Side-chain recognition between a minibinder and an SRPBCC domain-containing protein

A methionine, flexible and nonpolar, projects from a strand of the target, an SRPBCC domain-containing protein from Bacteroidota. Around it lie leucine-rich loops, a helix bearing both hydrophobic and charged residues, and a more polar stretch of strand. All structures and binding outcomes described here come from computation, not measurement.

Target sequence: MKQLRTEVHINAPTTVVWQILRAFEEYPSWNPFVVHIEGDLKLAGNLKTTMMLNGKAQHFAPKVMALEPGKKFEWLGKMPLGLFNGHHYFHLEPIGAEQTKFIHGEHFSGLLRGLIMRMIGAETLRSFEAMNAALKARAEAWQ

Starting binder sequence: SYREEEREQLRQFIRFLFEKLREAVRRGNASFLSRSSVRSIQSLIERALDEVYDRDDEDDREEEREVRREVKRAADEVLEELDRQ

The predicted pose of the binder on its target:
């Protein structure tokens, strides 16, 4: 498994979805997967994230790899010696004036990629889908 | 610092990795593992420790030795669990 890719259709404009994604301080109140995120929301900015995996908090310090307001937000987390890397991406595509296709995925690499993903791939997919559902619910309830 | 954060990330990764390996063995989902593969994983982790700890810093050398002992214990625990299967 070298990539996980999910998508969800959200009945809200991309501006609303983006507003939620960029509001880092609100993540603990809605996001069941990325329960904490802080740092510099800019290209090459440093982030600190906390993600729930198998009921346990895991901490990461990824770097922003792409940022296009209203369209894409991507980060790269690297382990020493290329043991395991994750290139996480969020893409927003308008599919109507009040509808967004939200694409949520990650490219995995590194010496232990195959081993790690064999053990946690299904749980990781469920976590992406849980975040997608929570984002959808929050965006569709947006006032 | 960047180097200290890299060491902490590696330590977290080590704990995560060996916990998942033990869980896989306990649940009977570890046909992909053997004694040699567990020792190879241990060796790879030990090489990563050599890259993030400064051998010219006594506190770093002491901490690296402690982490190496923990890695060895964790690998041995996975192998003991494999033997029980």
């Amino acid at each position: 498994m070298k990539q996980l890719r999910t998508e969800v259709h959200i009945n809200a404009p991309t501006t609303v979805v983006w507003q939620i994604l960029r509001a880092f301080e609100e993540y603990p109140s809605w996001n069941p997967f990325v329960v904490h995120i802080e740092g510099d929301l800019k290209l090459a900015g440093n982030l600190k994230t906390t993600m729930m995996l198998n009921g346990k908090a895991q901490h990461f310090a990824p770097k922003v790899m792409a940022l296009e307001p209203g369209k894409k937000f991507e980060w790269l987390g690297k382990m020493p010696l290329g043991l395991f890397n994750g290139h996480h991406y969020f893409h927003l595509e308008p599919i109507g004036a009040e509808q967004t296709k939200f694409i949520h995925g990650e490219h995995f690499s590194g010496l232990l990629r195959g081993l790690i993903m064999r053990m946690i791939g299904a749980e990781t997919l469920r976590s992406f889908e849980a975040m997608n559902a929570a984002l959808k619910a929050r965006a569709e309830a947006w006032q | 610092s960047y180097r200290e954060e890299e060491r902490e990330q590696l330590r977290q990764f080590i704990r995560f990795l060996f916990e998942k390996l033990r869980e896989a063995v306990r649940r009977g989902n570890a046909s992909f593992l053997s004694r040699s593969s567990v020792r190879s994983i241990q060796s790879l982790i030990e090489r990563a420790l050599d890259e993030v700890y400064d051998r010219d810093d006594e506190d770093d050398r002491e901490e690296e030795r402690e982490v190496r002992r923990e890695v060895k214990r964790a690998a041995d625990e996975v192998l003991e669990e494999l033997d029980r299967q």

The 85-residue binder meets this site with two helices and the loop between them. Its first helix runs past target His59 and Met79 toward Met119, while its second faces target Leu81, Leu83 and Leu112. Each trial makes a pair of substitutions in the incumbent, the best design so far, and is compared with it.

Trial 1. Together, p.Gln12His and p.Ile41Val are predicted to be neutral, so the starting design remains the incumbent. Binder Gln12 lies against target Gln58 and His59 and hydrogen-bonds to the His59 backbone; histidine keeps only the packing with His59. In the second helix, the shorter valine merely grazes target Leu115, which isoleucine contacts fully, and Leu112. Binder Leu17 gains contact with target Ile116, which may offset these losses.

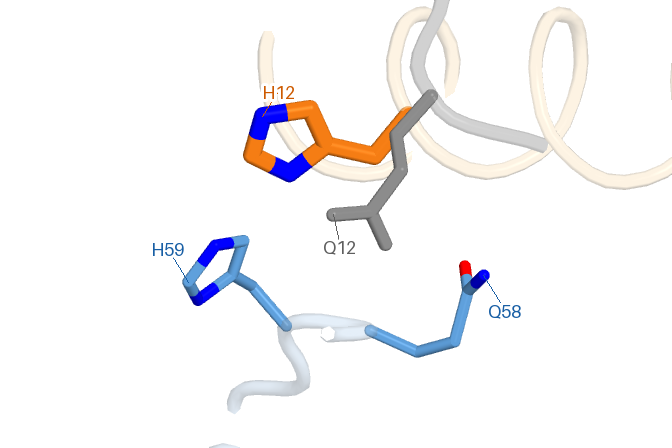
The p.Gln12His substitution beside target Gln58 and His59, with the old side chain gray, the new one orange and target residues blue. The close-ups each come from a single predicted structure, whose polar contacts are dashed; some don't hold up in repeat predictions, and the text doesn't count them.

Trial 2. With p.Gln9His and p.Phe13Trp, computed binding goes down sharply, and both are discarded. Binder Phe13 sits among target Met79, Leu83, Phe84, Leu112 and Ile116. Tryptophan keeps Met79 and Phe84 and reaches Phe60 but loses the rest, suggesting that its larger ring fits the hydrophobic pocket poorly. Binder His9 lies along target His59, Phe60 and Ala61, giving up glutamine's Met79 contact and its hydrogen bond to the His59 backbone. Either change could be responsible.

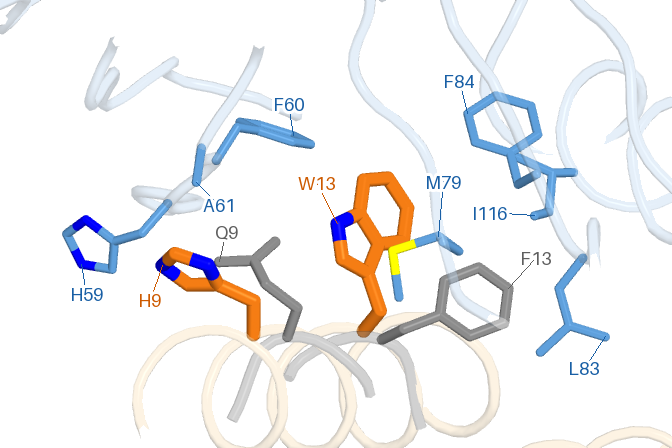
The p.Phe13Trp and p.Gln9His substitutions among target His59, Phe60, Met79, Leu83, Phe84 and Ile116.

Trial 3. The pair p.Gln12Phe and p.Leu21Phe is predicted to be very harmful and is dropped. Binder Phe12 only brushes target Gln58, losing both packing and hydrogen bonding with His59. Further along the first helix, Leu21 spans target Leu115 and Met119, whereas phenylalanine retains only Met119. Since trial 1 tolerates loss of the same hydrogen bond, poorer packing by the rigid rings is the likelier explanation.

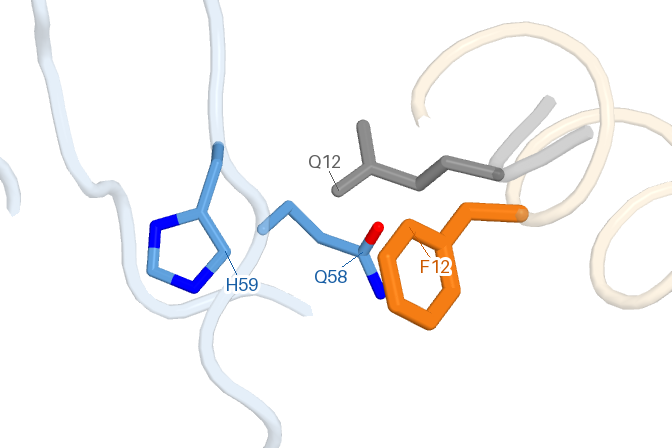
The p.Gln12Phe substitution beside target Gln58 and His59.

Trial 4. Combining p.Gln9Phe with p.Gln12Met is computed to be strongly unfavorable, and the incumbent stands. Binder Phe9 rests on target Ala61 instead of Met79, and binder Met12 touches only His59. Neither side chain can replace the glutamines' hydrogen bonds to the His59 backbone, which may leave polar strand atoms without partners. The salt bridge from binder Lys20 to target Glu123 also disappears.

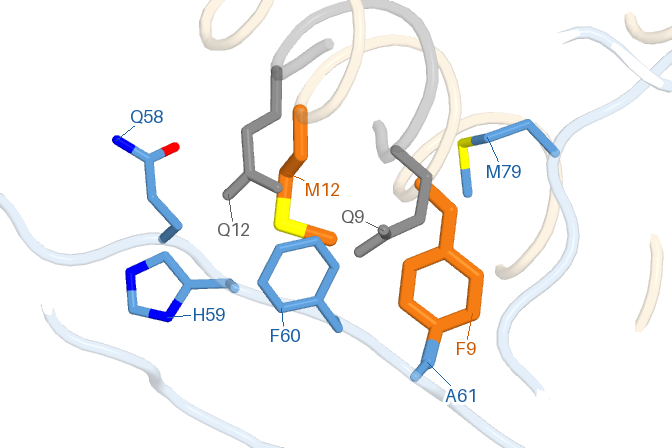
The p.Gln9Phe and p.Gln12Met substitutions near target Gln58, His59, Ala61 and Met79.

Trial 5. The substitutions p.Glu6Tyr and p.Glu51Tyr are predicted to weaken binding and are not kept. Binder Tyr6 preserves the contact with target Pro80 and adds a hydrogen bond to the Leu81 backbone, but Tyr51, in the second helix, has only a glancing contact with Leu81, against which glutamate lies closely. Binder Gln12, Leu44 and Val52 also lose target Gln58, Leu111 and Pro80, respectively. The new bond apparently cannot pay for the looser fit.

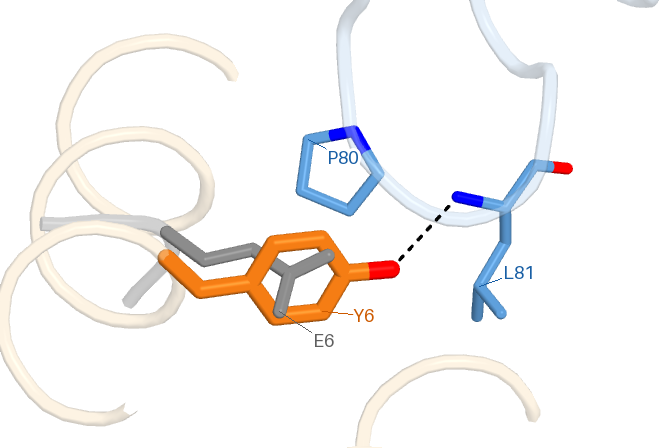
The p.Glu6Tyr substitution beside target Pro80 and Leu81.

Trial 6. Computed binding goes down steeply with p.Glu51Tyr and p.Val52Phe, so neither is retained. Binder Tyr51 now has no stable target contact, and Phe52 simply takes over valine's contact with target Pro80. Binder Leu44 again loses target Leu111, although Glu5 gains a salt bridge to target Lys48. Adjacent aromatic rings may be too bulky for the second helix to settle against these loops.

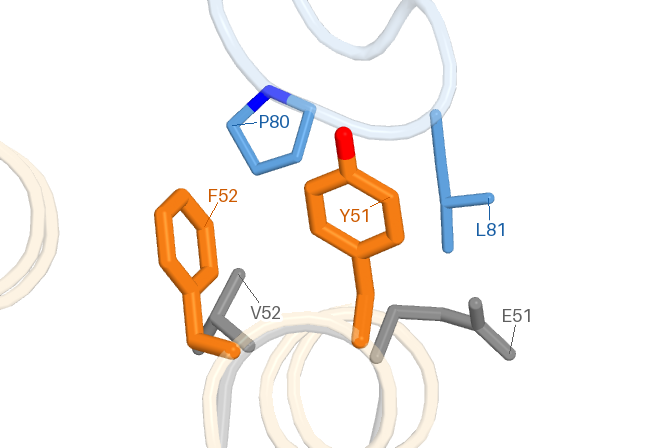
The p.Val52Phe and p.Glu51Tyr substitutions near target Pro80 and Leu81.

Trial 7. Making p.Phe13Leu and p.Leu44Phe together is predicted to be highly deleterious, and the pair is rejected. In the incumbent, binder Phe13 fills the hydrophobic pocket while Leu44 lies beside it against target Leu83, Leu111 and Leu112. The variant cannot be placed reliably on the target, so its contacts are unknown. The exchange preserves overall composition, which suggests that the location of each shape matters.

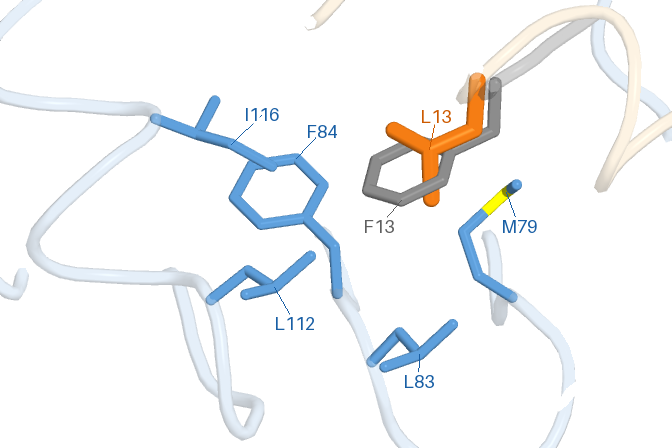
The p.Phe13Leu substitution with target Met79, Leu83, Phe84, Leu112 and Ile116.

Trial 8. The combination of p.Leu21Phe and p.Ile45Glu is predicted to weaken binding greatly and is set aside. This time binder Phe21 keeps both target Leu115 and Met119. Glu45 loses isoleucine's faint contact with target Leu83, and neighboring binder Leu44 loses target Leu111 and Leu112. A charge beside this nonpolar patch may unsettle the second helix, though the phenylalanine could also contribute.

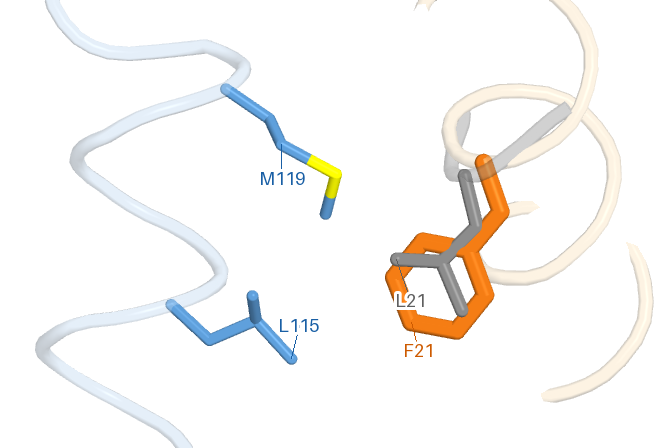
The p.Leu21Phe substitution beside target Leu115 and Met119.

Trial 9. The pair p.Gln9Asp and p.Lys20Ala is computed to be unfavorable, leaving the incumbent unchanged. Binder Lys20 lays its long chain against target Asn54, Met119 and Ile120 and forms a salt bridge with Glu123; alanine keeps only Met119. The short binder Asp9 just skims target Ala61 and Met79, and both it and Gln12 lack the earlier hydrogen bonds to the His59 backbone. Lost reach at both positions plausibly contributes.

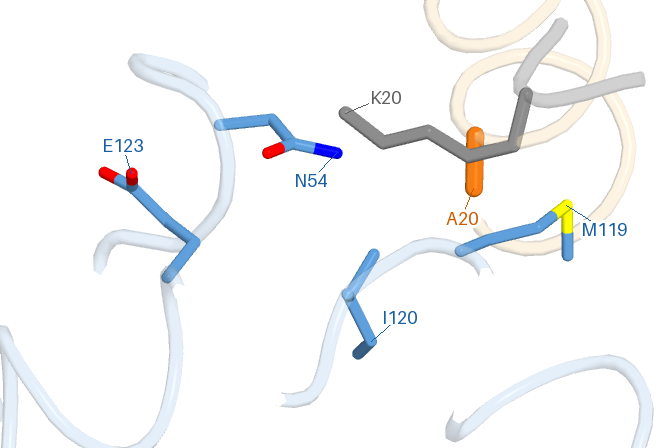
The p.Lys20Ala substitution with target Asn54, Met119, Ile120 and Glu123.

Trial 10. Introducing p.Glu6Leu and p.Ile41Met is predicted to be severely harmful, and neither is carried forward. Binder Leu6 makes less contact with target Pro80 than glutamate does. Binder Met41 keeps target Leu115 and adds Leu112, but binder Leu44 loses both Leu112 and Leu83. The longer methionine may crowd out its neighbor, which would fit the tolerance of the smaller valine in trial 1.

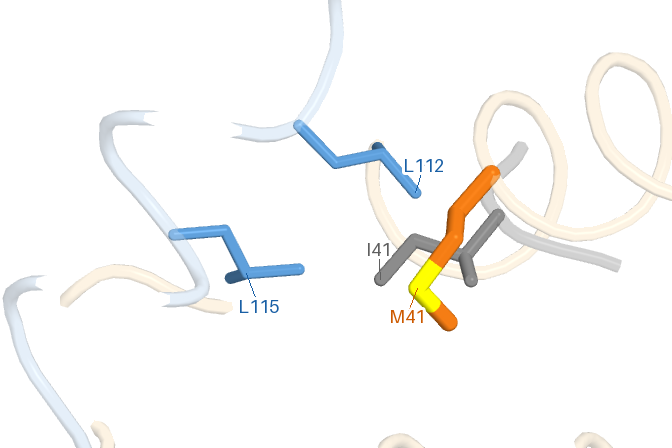
The p.Ile41Met substitution beside target Leu112 and Leu115.

Trial 11. With p.Tyr2Glu and p.Ile45Val, computed binding goes up, and this variant becomes the incumbent. Binder position 2 has no persistent target contact before or after, and valine gives up the marginal contact of Ile45 with target Leu83. Binder Ala48, however, now rests against Leu83. A smaller, still nonpolar residue at 45 may let the helix sit closer, but the contacts explain little, and the two effects cannot be separated.

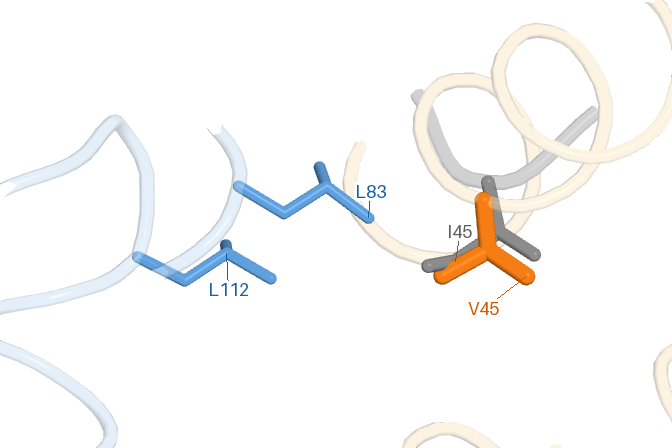
The p.Ile45Val substitution near target Leu83 and Leu112.

Trial 12. The substitutions p.Leu21Ala and p.Phe32Leu are predicted to be deleterious and are not adopted. Binder Ala21 loses target Leu115 and hardly reaches Met119, while Leu32, in the binder's loop, keeps target Arg118 but also loses Leu115. Binder Leu33 and Leu17 pick up target Leu115 and Ile116, respectively, and Ala48 loses target Leu83. The rearrangement seems not to replace the nonpolar bulk removed from the target's helix.

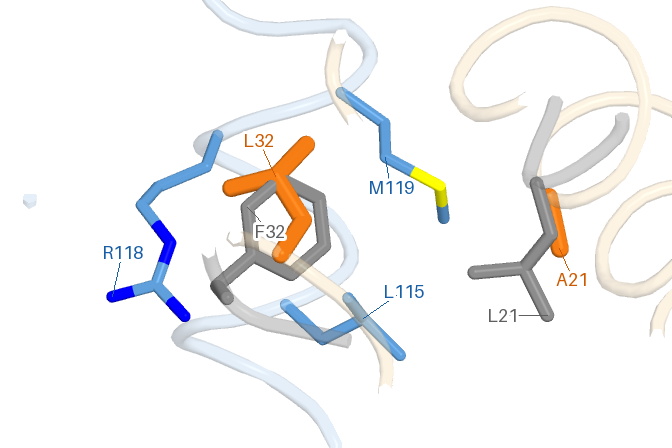
The p.Phe32Leu and p.Leu21Ala substitutions with target Leu115, Arg118 and Met119.

Trial 13. Pairing p.Glu5Gln with p.Leu33Gln is computed to be very unfavorable, so the incumbent stays. Binder Gln5 only grazes target Lys48 and Ala61, where glutamate rests on Ala61, and Gln33 loses leucine's light touch on target Leu115. Binder Gln9 and Leu44 lose target Phe60 and Leu111, and Glu23 loses its hydrogen bond to target Asn54. Such scattered losses hint that a polar residue at 33 disturbs the binder's own packing, although the direct contacts do not establish this.

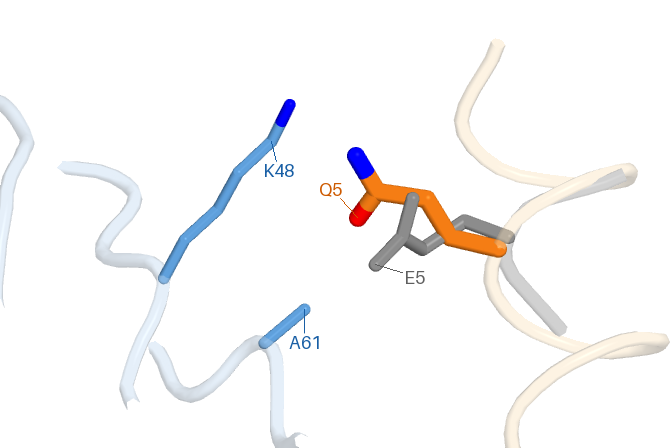
The p.Glu5Gln substitution near target Lys48 and Ala61.

Trial 14. Computed binding goes down markedly with p.Leu17Gln and p.Leu21Ala, and both are discarded. In the incumbent, binder Leu17 lightly touches target Leu112, Leu115, Ile116 and Met119, and Leu21 covers Leu115 and Met119. The variant adopts a different pose, with Gln17 against target Leu81 and Leu111 and Ala21 against Leu81. Removing both leucines probably erases the nonpolar face that positions the binder on the target's helix.

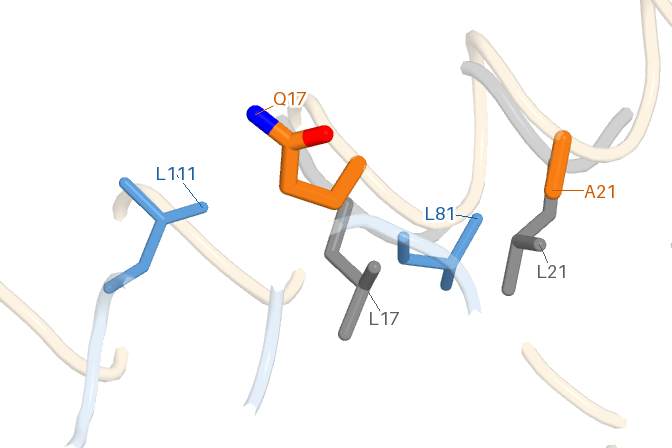
The p.Leu17Gln and p.Leu21Ala substitutions with target Leu81 and Leu111, the old binder laid onto the new pose.

Trial 15. Together, p.Ala24Asn and p.Asn29Asp are predicted to be beneficial, and they join p.Tyr2Glu and p.Ile45Val in a new incumbent. Binder Ala24 scarcely reaches target Met119, whereas the longer asparagine lies against it. In the binder's loop, Asn29 has no lasting target contact, but aspartate, similar in size and negatively charged, forms a salt bridge with target Arg118. Either addition may account for the gain.

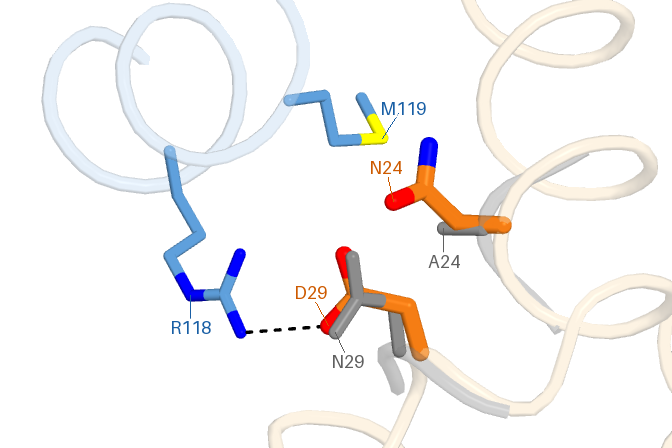
The p.Ala24Asn and p.Asn29Asp substitutions beside target Arg118 and Met119.

Trial 16. The pair p.Gln9Asp and p.Glu23Asp is predicted to weaken binding and is not kept. In this incumbent, binder Gln9 lies against target Met79 without its original hydrogen bond; aspartate makes only fleeting contact with His59, Ala61 and Met79. Binder Asp23, one methylene shorter than glutamate, loses the hydrogen bond to target Asn54. As in trial 9, a short, charged side chain at 9 seems ill suited to the nearby methionine.

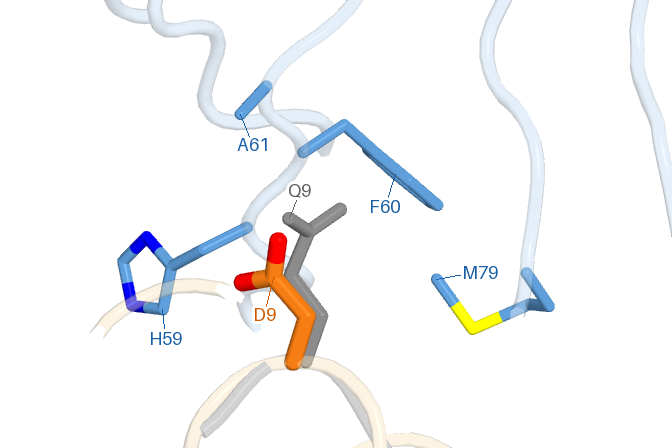
The p.Gln9Asp substitution with target His59, Phe60, Ala61 and Met79.

Trial 17. The combination of p.Glu5Ile and p.Glu23Asp is predicted to be harmless but no improvement, so the incumbent is retained. Binder Ile5 touches target Ala61 only lightly, and Asp23 again loses the hydrogen bond to target Asn54. Both contacts therefore appear dispensable. This points to p.Gln9Asp in trial 16 and p.Leu33Gln in trial 13 as the likelier liabilities, though neither is tested alone.

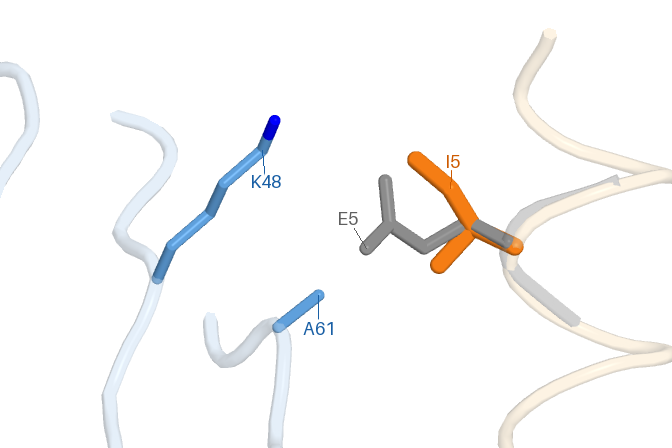
The p.Glu5Ile substitution near target Lys48 and Ala61.

The best design overall is that of trial 15, carrying p.Tyr2Glu, p.Ala24Asn, p.Asn29Asp and p.Ile45Val. It is predicted to bind better than the starting design, with a confidently modelled interface.

Final binder sequence: SEREEEREQLRQFIRFLFEKLRENVRRGDASFLSRSSVRSIQSLVERALDEVYDRDDEDDREEEREVRREVKRAADEVLEELDRQ

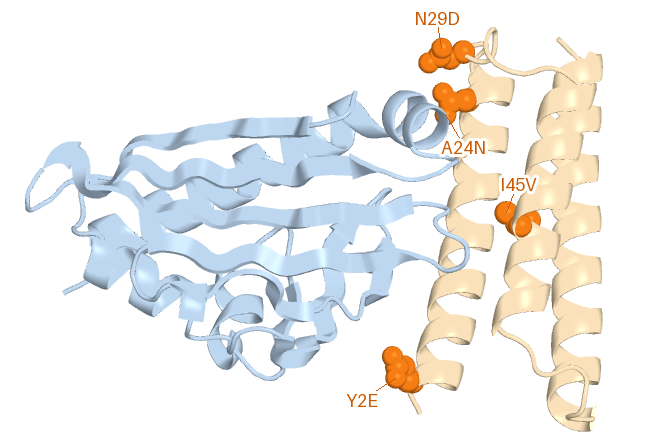
The final complex, with the target pale blue, the binder pale orange and side chains that differ from the start as orange spheres.

For this target, the predictions favor a closely fitted hydrophobic center: binder Phe13 in the pocket around target Met79 and Phe84, Leu44 against target Leu83, Leu111 and Leu112, and Leu21 and Phe32 over target Leu115. They favor supporting leucines at binder positions 17 and 33, and compact nonpolar residues at 41 and 45.

At the rim, they favor polar side chains with enough reach: binder Gln9 beside target Met79, glutamine or histidine at 12 beside target His59, and Asn24 against target Met119. Complementary charges also feature, with binder Glu19, Lys20 and Asp29 pairing with target Lys56, Glu123 and Arg118, respectively. Binder positions 5 and 23 appear more permissive.

Because the substitutions come in pairs, the cautions are inferences. The predictions argue against resizing binder Phe13, introducing large aromatic rings at 9, 12, 21, 44, 51 or 52, shortening 9, 20 or 21, and placing polar groups at 17, 33 or 45. They favor additions at the rim that leave the central packing intact.